Scientist: The target is the HTH arsR-type domain-containing protein from Bacillus coahuilensis: MVETIQNDAFFALGDPTRRKILELLVLSEHSIASLCTYFEHVSRTAVVKHLGVLKKAKLVQSRKQGRESVYSINGEPFEGIADWIQTFEPFWNEKLDSLEDYLQSMKENE

The starting minibinder is: DDDDDNKSSAMKDFLKIIILIFDLFEAIEEGDVEKAEKLLKQLLDAVRQLKELFGSNPSFKKSFKKIVKKMLKLLKQLSKLFKILFKIIN

Predicted starting complex, target first:
Amino acid sequence: MVETIQNDAFFALGDPTRRKILELLVLSEHSIASLCTYFEHVSRTAVVKHLGVLKKAKLVQSRKQGRESVYSINGEPFEGIADWIQTFEPFWNEKLDSLEDYLQSMKENE
Amino acid sequence: DDDDDNKSSAMKDFLKIIILIFDLFEAIEEGDVEKAEKLLKQLLDAVRQLKELFGSNPSFKKSFKKIVKKMLKLLKQLSKLFKILFKIIN
């Protein structure tokens, strides 16, 4: 059983630190060292692991610049992002339904 | 000549919106009404800017229109859930 891009992107966006990394990369590209300057409570090793998850999900890409790896948002054509968003639509609907059920359950406790 | 730069910028704008949706959903689940309200305002502003991009640039494709429609649908669902959350807190 191989579930690749859908599961990887879903997992990648579920973590607030990874979302913060993506926000920074939307603004400009960054080296690992540069990204680490934005996180006081996240180790360099953890940042590297987060970047690995984001790269596997094809949300970011890297290139060598000297001995450093520089990360940027994956700049594929907008067709790629449209397919990516379609992959997330069932997830968004499921999460919204789960939240509605949870909130309804809280009301029914009365 | 440099259509790739425009596509890359549009992709970054869409990714920003998706990030905001995840953050908003998380804030709603945590019951953080102030954070959720701030994120919802930011998200509405981002979607308005995307709509203006469509209006000022007719070369945008059907796929961008589909993406904006899906995002507006998500915003309506989240706004509905936000009202429910606000009722519970009050």
């Amino acid at each position: 059983m191989v579930e690749t891009i859908q599961n990887d992107a879903f997992f990648a966006l579920g973590d607030p630190t990874r979302r913060k990394i993506l926000e920074l990369l939307v603004l400009s590209e960054h080296s690992i060292a540069s990204l680490c300057t934005y996180f006081e409570h996240v180790s360099r090793t953890a940042v590297v692991k987060h970047l690995g998850v984001l790269k596997k999900a094809k949300l970011v890409q890297s290139r060598k610049q000297g001995r450093e790896s520089v990360y940027s948002i994956n700049g594929e054509p907008f067709e790629g992002i449209a397919d990516w968003i379609q992959t997330f639509e069932p997830f968004w609907n499921e999460k919204l339904d789960s939240l509605e059920d949870y909130l309804q359950s809280m009301k029914e406790n009365e | 000549d440099d259509d790739d730069d425009n596509k890359s910028s549009a992709m970054k704008d869409f990714l920003k919106i998706i990030i905001l949706i995840f953050d908003l959903f998380e804030a709603i689940e945590e019951g953080d009404v102030e954070k959720a309200e701030k994120l919802l305002k930011q998200l509405l502003d981002a979607v308005r800017q995307l709509k203006e991009l469509f209006g000022s640039n007719p070369s945008f494709k059907k796929s961008f229109k589909k993406i904006v429609k899906k995002m507006l649908k998500l915003l309506k669902q989240l706004s509905k859930l936000f009202k429910i959350l606000f009722k519970i807190i009050n």

Every structure and binding verdict here comes from prediction rather than measurement.

The first candidate makes the binder edits I18N and M71L. I18 sits against target L13, W84 and I85, while M71 grazes I85. Would you expect the pair to help engage the target?

Colleague: No, it should hinder engagement. The prediction yields no reliable pose. Placing polar asparagine in a hydrophobic patch is a plausible cause, though M71L may contribute.

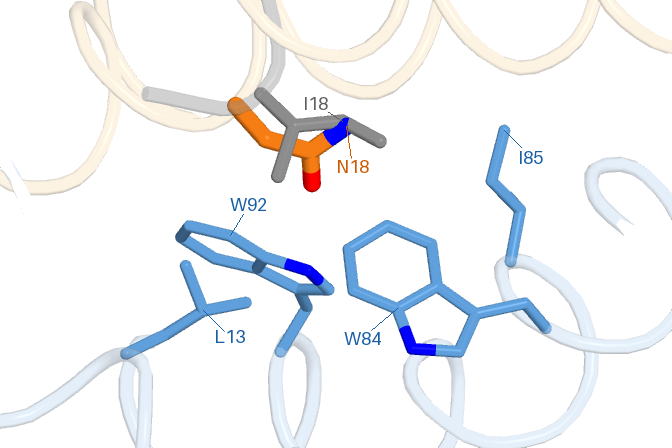
Binder I18N, overlaid on the earlier pose near target L13, W84 and I85, with the old side chain gray, the new orange and target residues blue. The close-ups each come from a single predicted structure, whose polar contacts are dashed; the text goes by what most predictions agree on, which may be fewer bonds.

Scientist: I only have budget for improvements. Do I18V, F64A, I67V and L81A qualify together? Besides I18's patch, F64 touches target F78, I67 meets A82 and I85, and L81 meets L99 and E100.

Colleague: They don't; predicted binding is flat. On the target, V18 now reaches L13, F88 and W92, A64 finds A82, V67 keeps I85, and A81 finds L103. Smaller nonpolar residues seem tolerated, but the starting design stays.

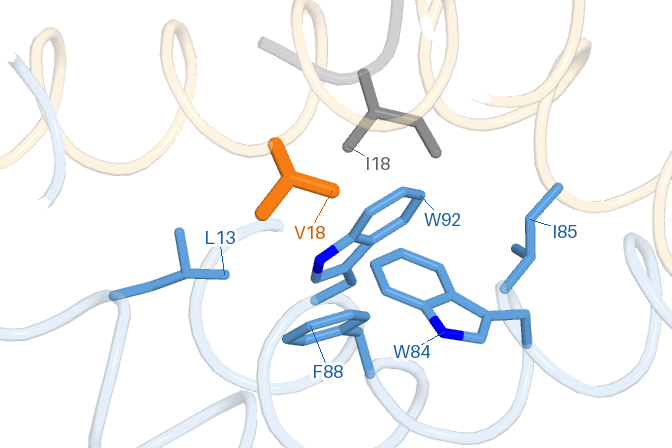
Binder I18V among target L13, W84, I85, F88 and W92.

Scientist: How does a candidate with K7R, E26D, K73R and Q77K stack up against the start? K7 touches target F78, E26 pairs with target R19, K73 has no stable partner, and Q77 brushes target L96.

Colleague: Ahead of it in predicted binding, so all four carry forward. The pose shifts and R7 loses contact. D26 keeps the R19 salt bridge, R73 brushes target E89, and K77 lies against target L96 while bridging to D97. That added charge pair may help, though no edit is isolated.

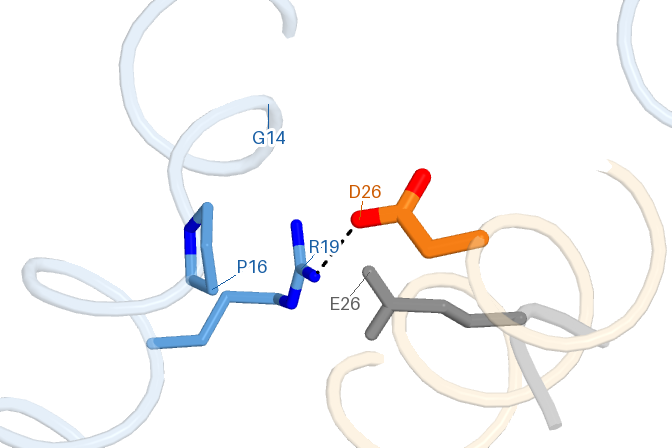
Binder E26D beside target G14, P16 and R19.

Scientist: Quick question: do M11L, I28H, A46T and L85A improve binding? M11 contacts target F78 and I81, I28 meets target L99, A46 has no lasting contact, and L85 grazes target L103.

Colleague: No, modelled binding stays about the same, so they are dropped. In a shifted pose, L11 keeps F78, H28 meets target Y102, and A85 grazes it. Binder K77 loses its salt bridge, so gains and losses may cancel.

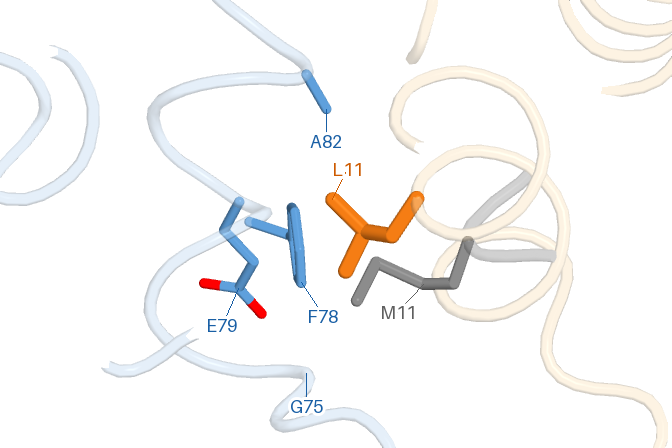
Binder M11L near target G75, F78 and A82, with the old binder overlaid on the new pose.

Scientist: What's the effect of F25Y with M71Q? F25 rests on target W92, K95 and L96, and M71 has no stable partner.

Colleague: Negative, by prediction. Without a dependable pose, contacts can't explain it. Both edits add polar groups, which may suit the interface or the binder's own packing poorly.

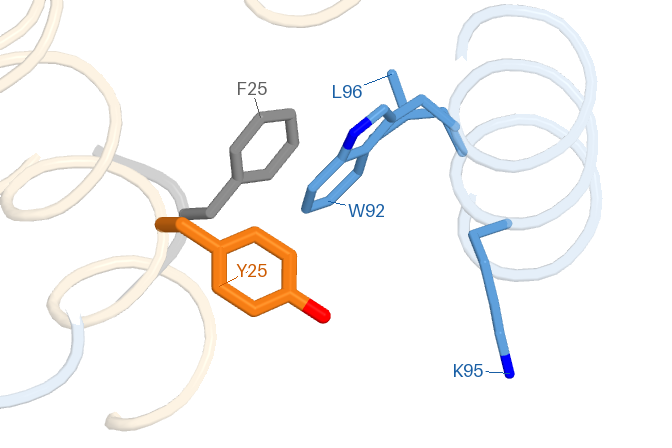
Binder F25Y with target W92, K95 and L96.

Scientist: Would you expect K12V, F22E, I28V and I88V to help? K12 touches target V26, and F22 nestles among target F10, L13, R19, F88 and F91. I28 meets target L99, and I88 meets target L103, M106 and K107.

Colleague: No, they should hinder engagement severely. Again no trustworthy pose emerges. My main suspect is F22E, because burying a carboxylate in a largely hydrophobic pocket means stripping away its water.

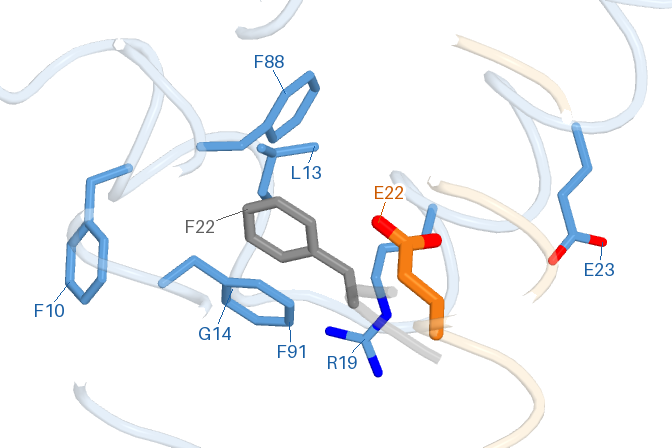
Binder F22E among target F10, L13, R19, F88 and F91.

Scientist: Does a candidate with M11L, K16M, A36I and K87E earn a place in my budget? Only M11 has steady contacts, with target F78 and I81.

Colleague: It qualifies; predicted binding goes up, and all four are kept. L11 meets target I73, G75 and W84, M16 lies against target E23 and V26, and I36 reaches target L99. E87 forms a salt bridge with target K107. Recruiting three idle positions probably helps by widening the interface.

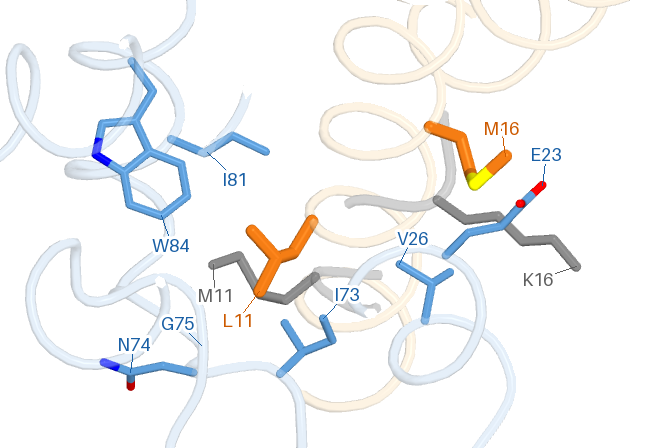
Binder M11L and K16M with target E23, V26, I73, G75 and W84.

Scientist: How does I28H with F64K compare with the best design so far? I28 now touches target L99 and Y102, while F64 has no lasting contact.

Colleague: Ahead of it in the prediction, so both carry forward. H28 keeps those partners and adds target S98, while K64 stays unengaged. Histidine may suit this partly polar spot, but I28H also appeared in a level candidate, so F64K or the surrounding edits may matter.

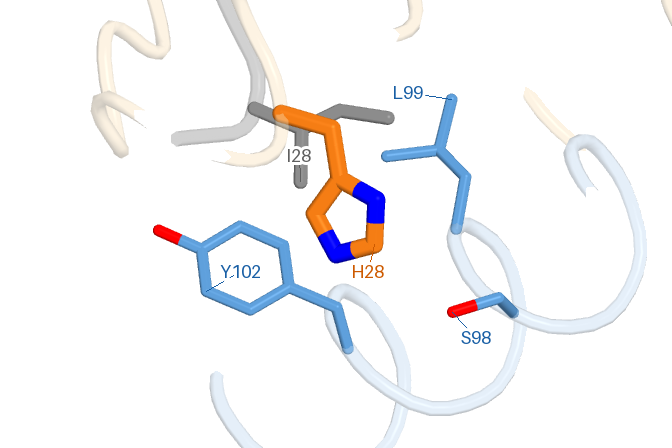
Binder I28H beside target S98, L99 and Y102.

Scientist: Do K12E and L81N make it bind better? K12 leans on target V26, and L81 fits among target L96, L99, E100 and L103.

Colleague: No, it is predicted to bind far worse. E12 still touches V26, but N81 keeps only L96. A polar amide is probably a poor match for that leucine-rich surface, although the charge reversal could also cost something.

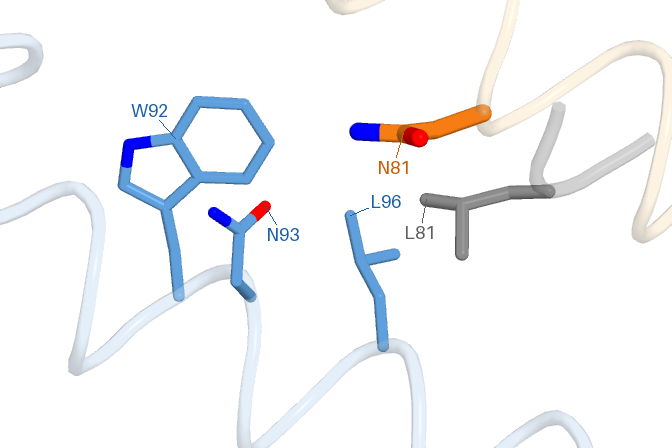
Binder L81N near target W92, N93 and L96, with the old binder overlaid on the new pose.

Scientist: What's the effect of R7M and F25W? R7 has no stable partner, and F25 now touches just target K95.

Colleague: Negative, as modelled. M7 gains target F78 and I81, and W25 touches target K95 and S98. However, binder H28 loses S98 and binder I18 loses target L13. The larger ring may disturb its neighbours' fit.

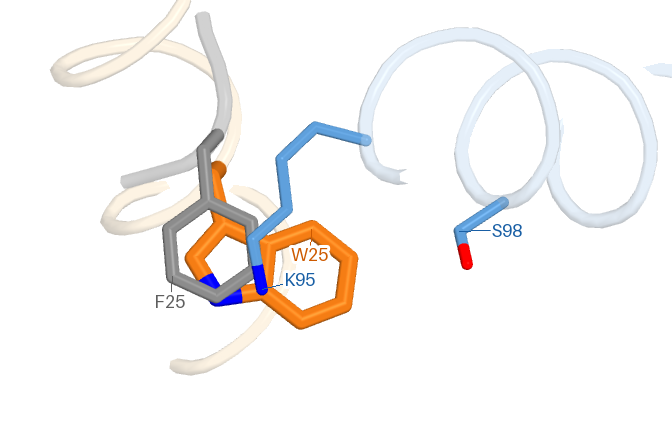
Binder F25W beside target K95 and S98.

Scientist: Should I36V and K77N help engagement? I36 contacts target L99, and K77 lies along target N93 and L96 while pairing with D97.

Colleague: No, they are expected to hinder it greatly. V36 only skims L99, and N77 only skims target E89 and N93. Asparagine lacks lysine's reach and charge, so the lost salt bridge and thinner packing at both sites are likely causes.

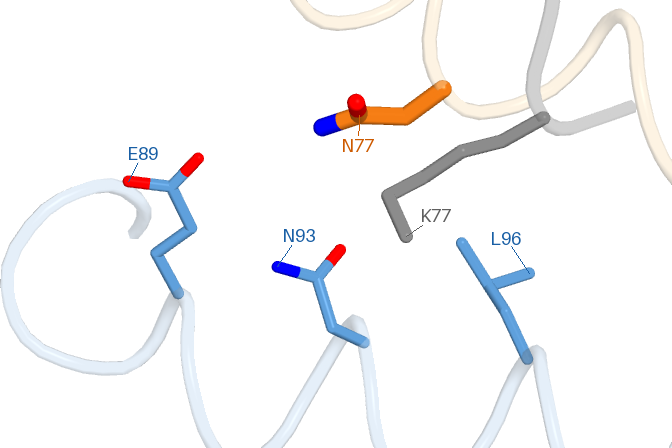
Binder K77N near target E89, N93 and L96, with the old binder overlaid on the new pose.

Scientist: Does L11S with L81H qualify for my budget? L11 sits on target G75 and F78, and L81 on target L96, L99, E100 and L103.

Colleague: It doesn't; computed binding goes down. The pose moves, S11 merely brushes target I81, and H81 retains only L96. Trading two leucines for more polar residues probably loosens two separate patches.

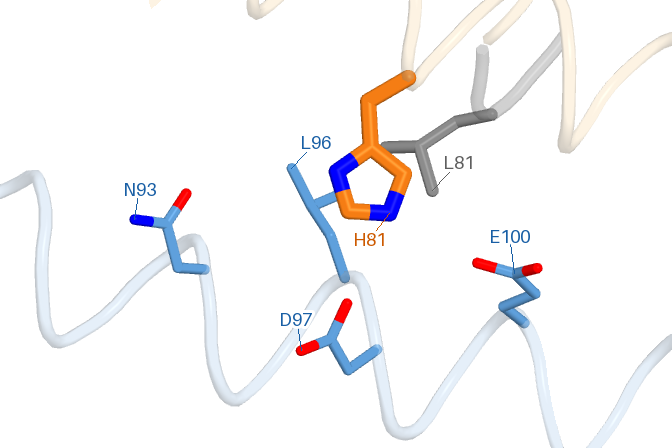
Binder L81H near target L96, D97 and E100, with the old binder overlaid on the new pose.

Scientist: How do R7L, F22V, D23Y and E87S stack up against the best design so far? R7 is unengaged, and F22 contacts target F10, L13, G14, R19 and F91. D23 and E87 pair with target R19 and K107 respectively.

Colleague: Far behind it in predicted binding. L7 finds target F78, and Y23 lies against R19 and hydrogen-bonds to target E23 and the K20 backbone. But V22 keeps only R19 and F91, and both salt bridges vanish. The additions apparently cannot repay an underfilled pocket and lost charge pairs.

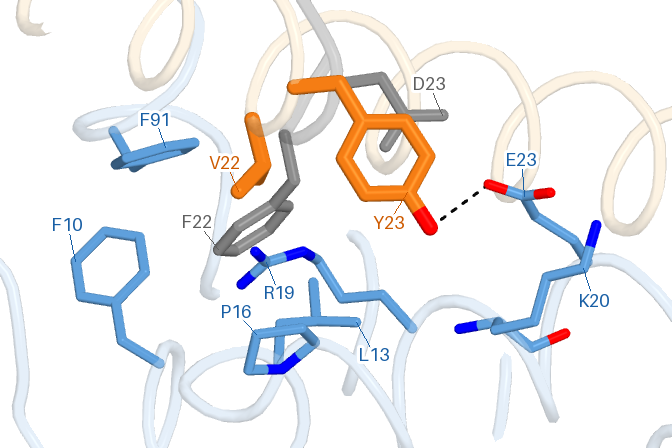
Binder F22V and D23Y with target F10, L13, R19, K20, E23 and F91.

Scientist: Quick question: do R7I and I18Y improve binding? R7 is still free, and I18 touches target L13, F88 and W92.

Colleague: No, modelled binding is worse. I7 grazes target P77, while Y18 meets target L13, W84, W92 and K95 in a shifted pose. Binder F14 loses W84 and binder I21 loses W92, suggesting that tyrosine is too bulky here.

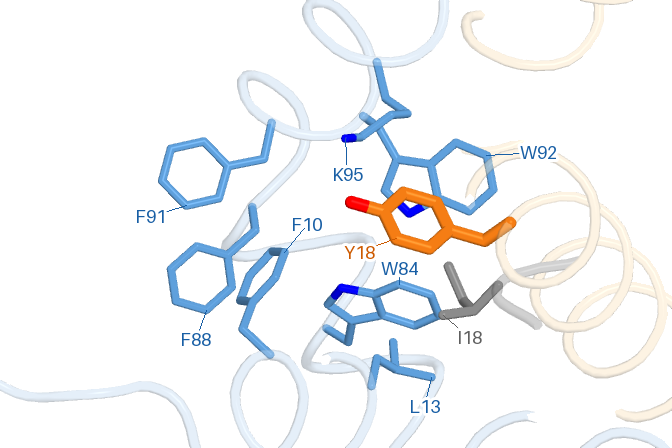
Binder I18Y among target L13, W84, F88, W92 and K95.

Scientist: What do R7E and L15S do? R7 has no steady partner, and L15 covers target V26 and I73.

Colleague: Negative is the prediction. E7 stays unengaged, and S15 only brushes V26. Serine is probably too small and polar to cover that hydrophobic pair, though the charge change could contribute.

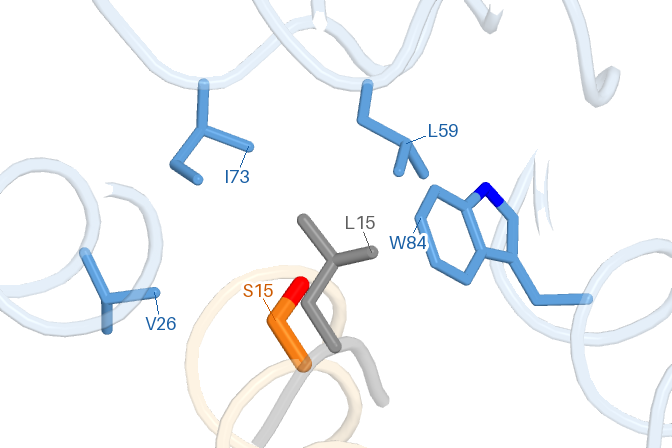
Binder L15S near target V26, L59, I73 and W84.

Scientist: Would you expect F14M and F25V to help? F14 rests against target I81, W84, I85 and F88, and F25 against target K95.

Colleague: Yes, they are predicted to help, and both are kept. M14 retains the first three partners and trades F88 for target W92, while V25 keeps K95. Binder L11 and L15 also gain target W84. Flexible methionine and compact valine may let the helix settle better, but their effects can't be separated.

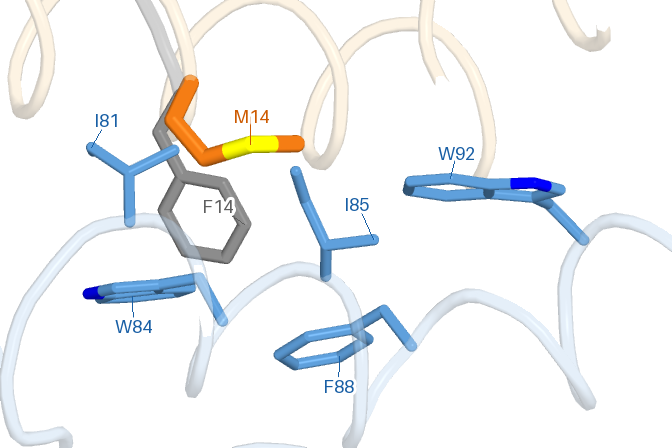
Binder F14M among target I81, W84, I85, F88 and W92.

Scientist: Does a candidate with L11F, F22Y, L74F and L81W merit my budget? L11 touches target G75 and W84, F22 fills its pocket around target L13, L74 meets target W92, and L81 holds target L96, L99, E100 and L103.

Colleague: It doesn't; predicted binding falls sharply. The pose shifts, F11 meets target I73, and Y22 hydrogen-bonds to the target's F10 backbone but loses F88 and F91. Binder F74 and W81 make no lasting contact. The larger side chains probably can't fit the earlier arrangement.

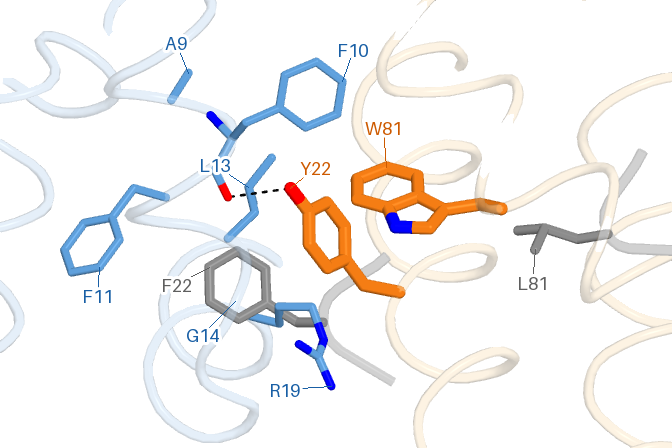
Binder F22Y and L81W, with target F10, L13, G14 and R19 drawn and the old binder overlaid on the new pose.

Scientist: Which design comes out best overall?

Colleague: The one carrying K7R, M11L, F14M, K16M, F25V, E26D, I28H, A36I, F64K, K73R, Q77K and K87E. It is predicted to bind far better than the start, with a confidently modelled interface: DDDDDNRSSALKDMLMIIILIFDLVDAHEEGDVEKIEKLLKQLLDAVRQLKELFGSNPSFKKSKKKIVKKMLRLLKKLSKLFKILFEIIN

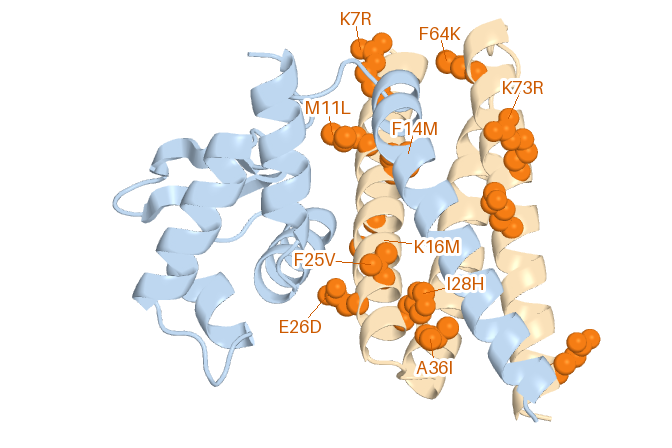
The final complex, with the target pale blue, the binder pale orange and side chains that differ from the start as orange spheres.

Scientist: So what does this target want from a binder?

Colleague: The predictions favor a broad hydrophobic face with well-fitted side chains, though grouped edits make each preference an inference. On the binder's first helix, that means phenylalanine at 22 for the pocket of target F10, L13, F88 and F91. It also means moderately sized nonpolar residues at 11, 14, 15 and 18 around target W84 and W92. On the third helix, L74 covers target W92 and L81 covers target L96, L99 and L103. Binder M16, H28 and I36 extend the interface, and valine suffices at 25.

They also favor complementary charges around that face: binder D23 and D26 with target R19, binder K77 with target D97, and binder E87 with target K107. Binder K70 and K80, never edited, pair with target E89 and E100.

They disfavor giving up the charge pairs, putting polar residues at binder 15, 18 or 81, replacing F22, and fitting larger aromatics at 18, 25, 74 or 81. A new hydrogen bond seems a poor trade for established packing.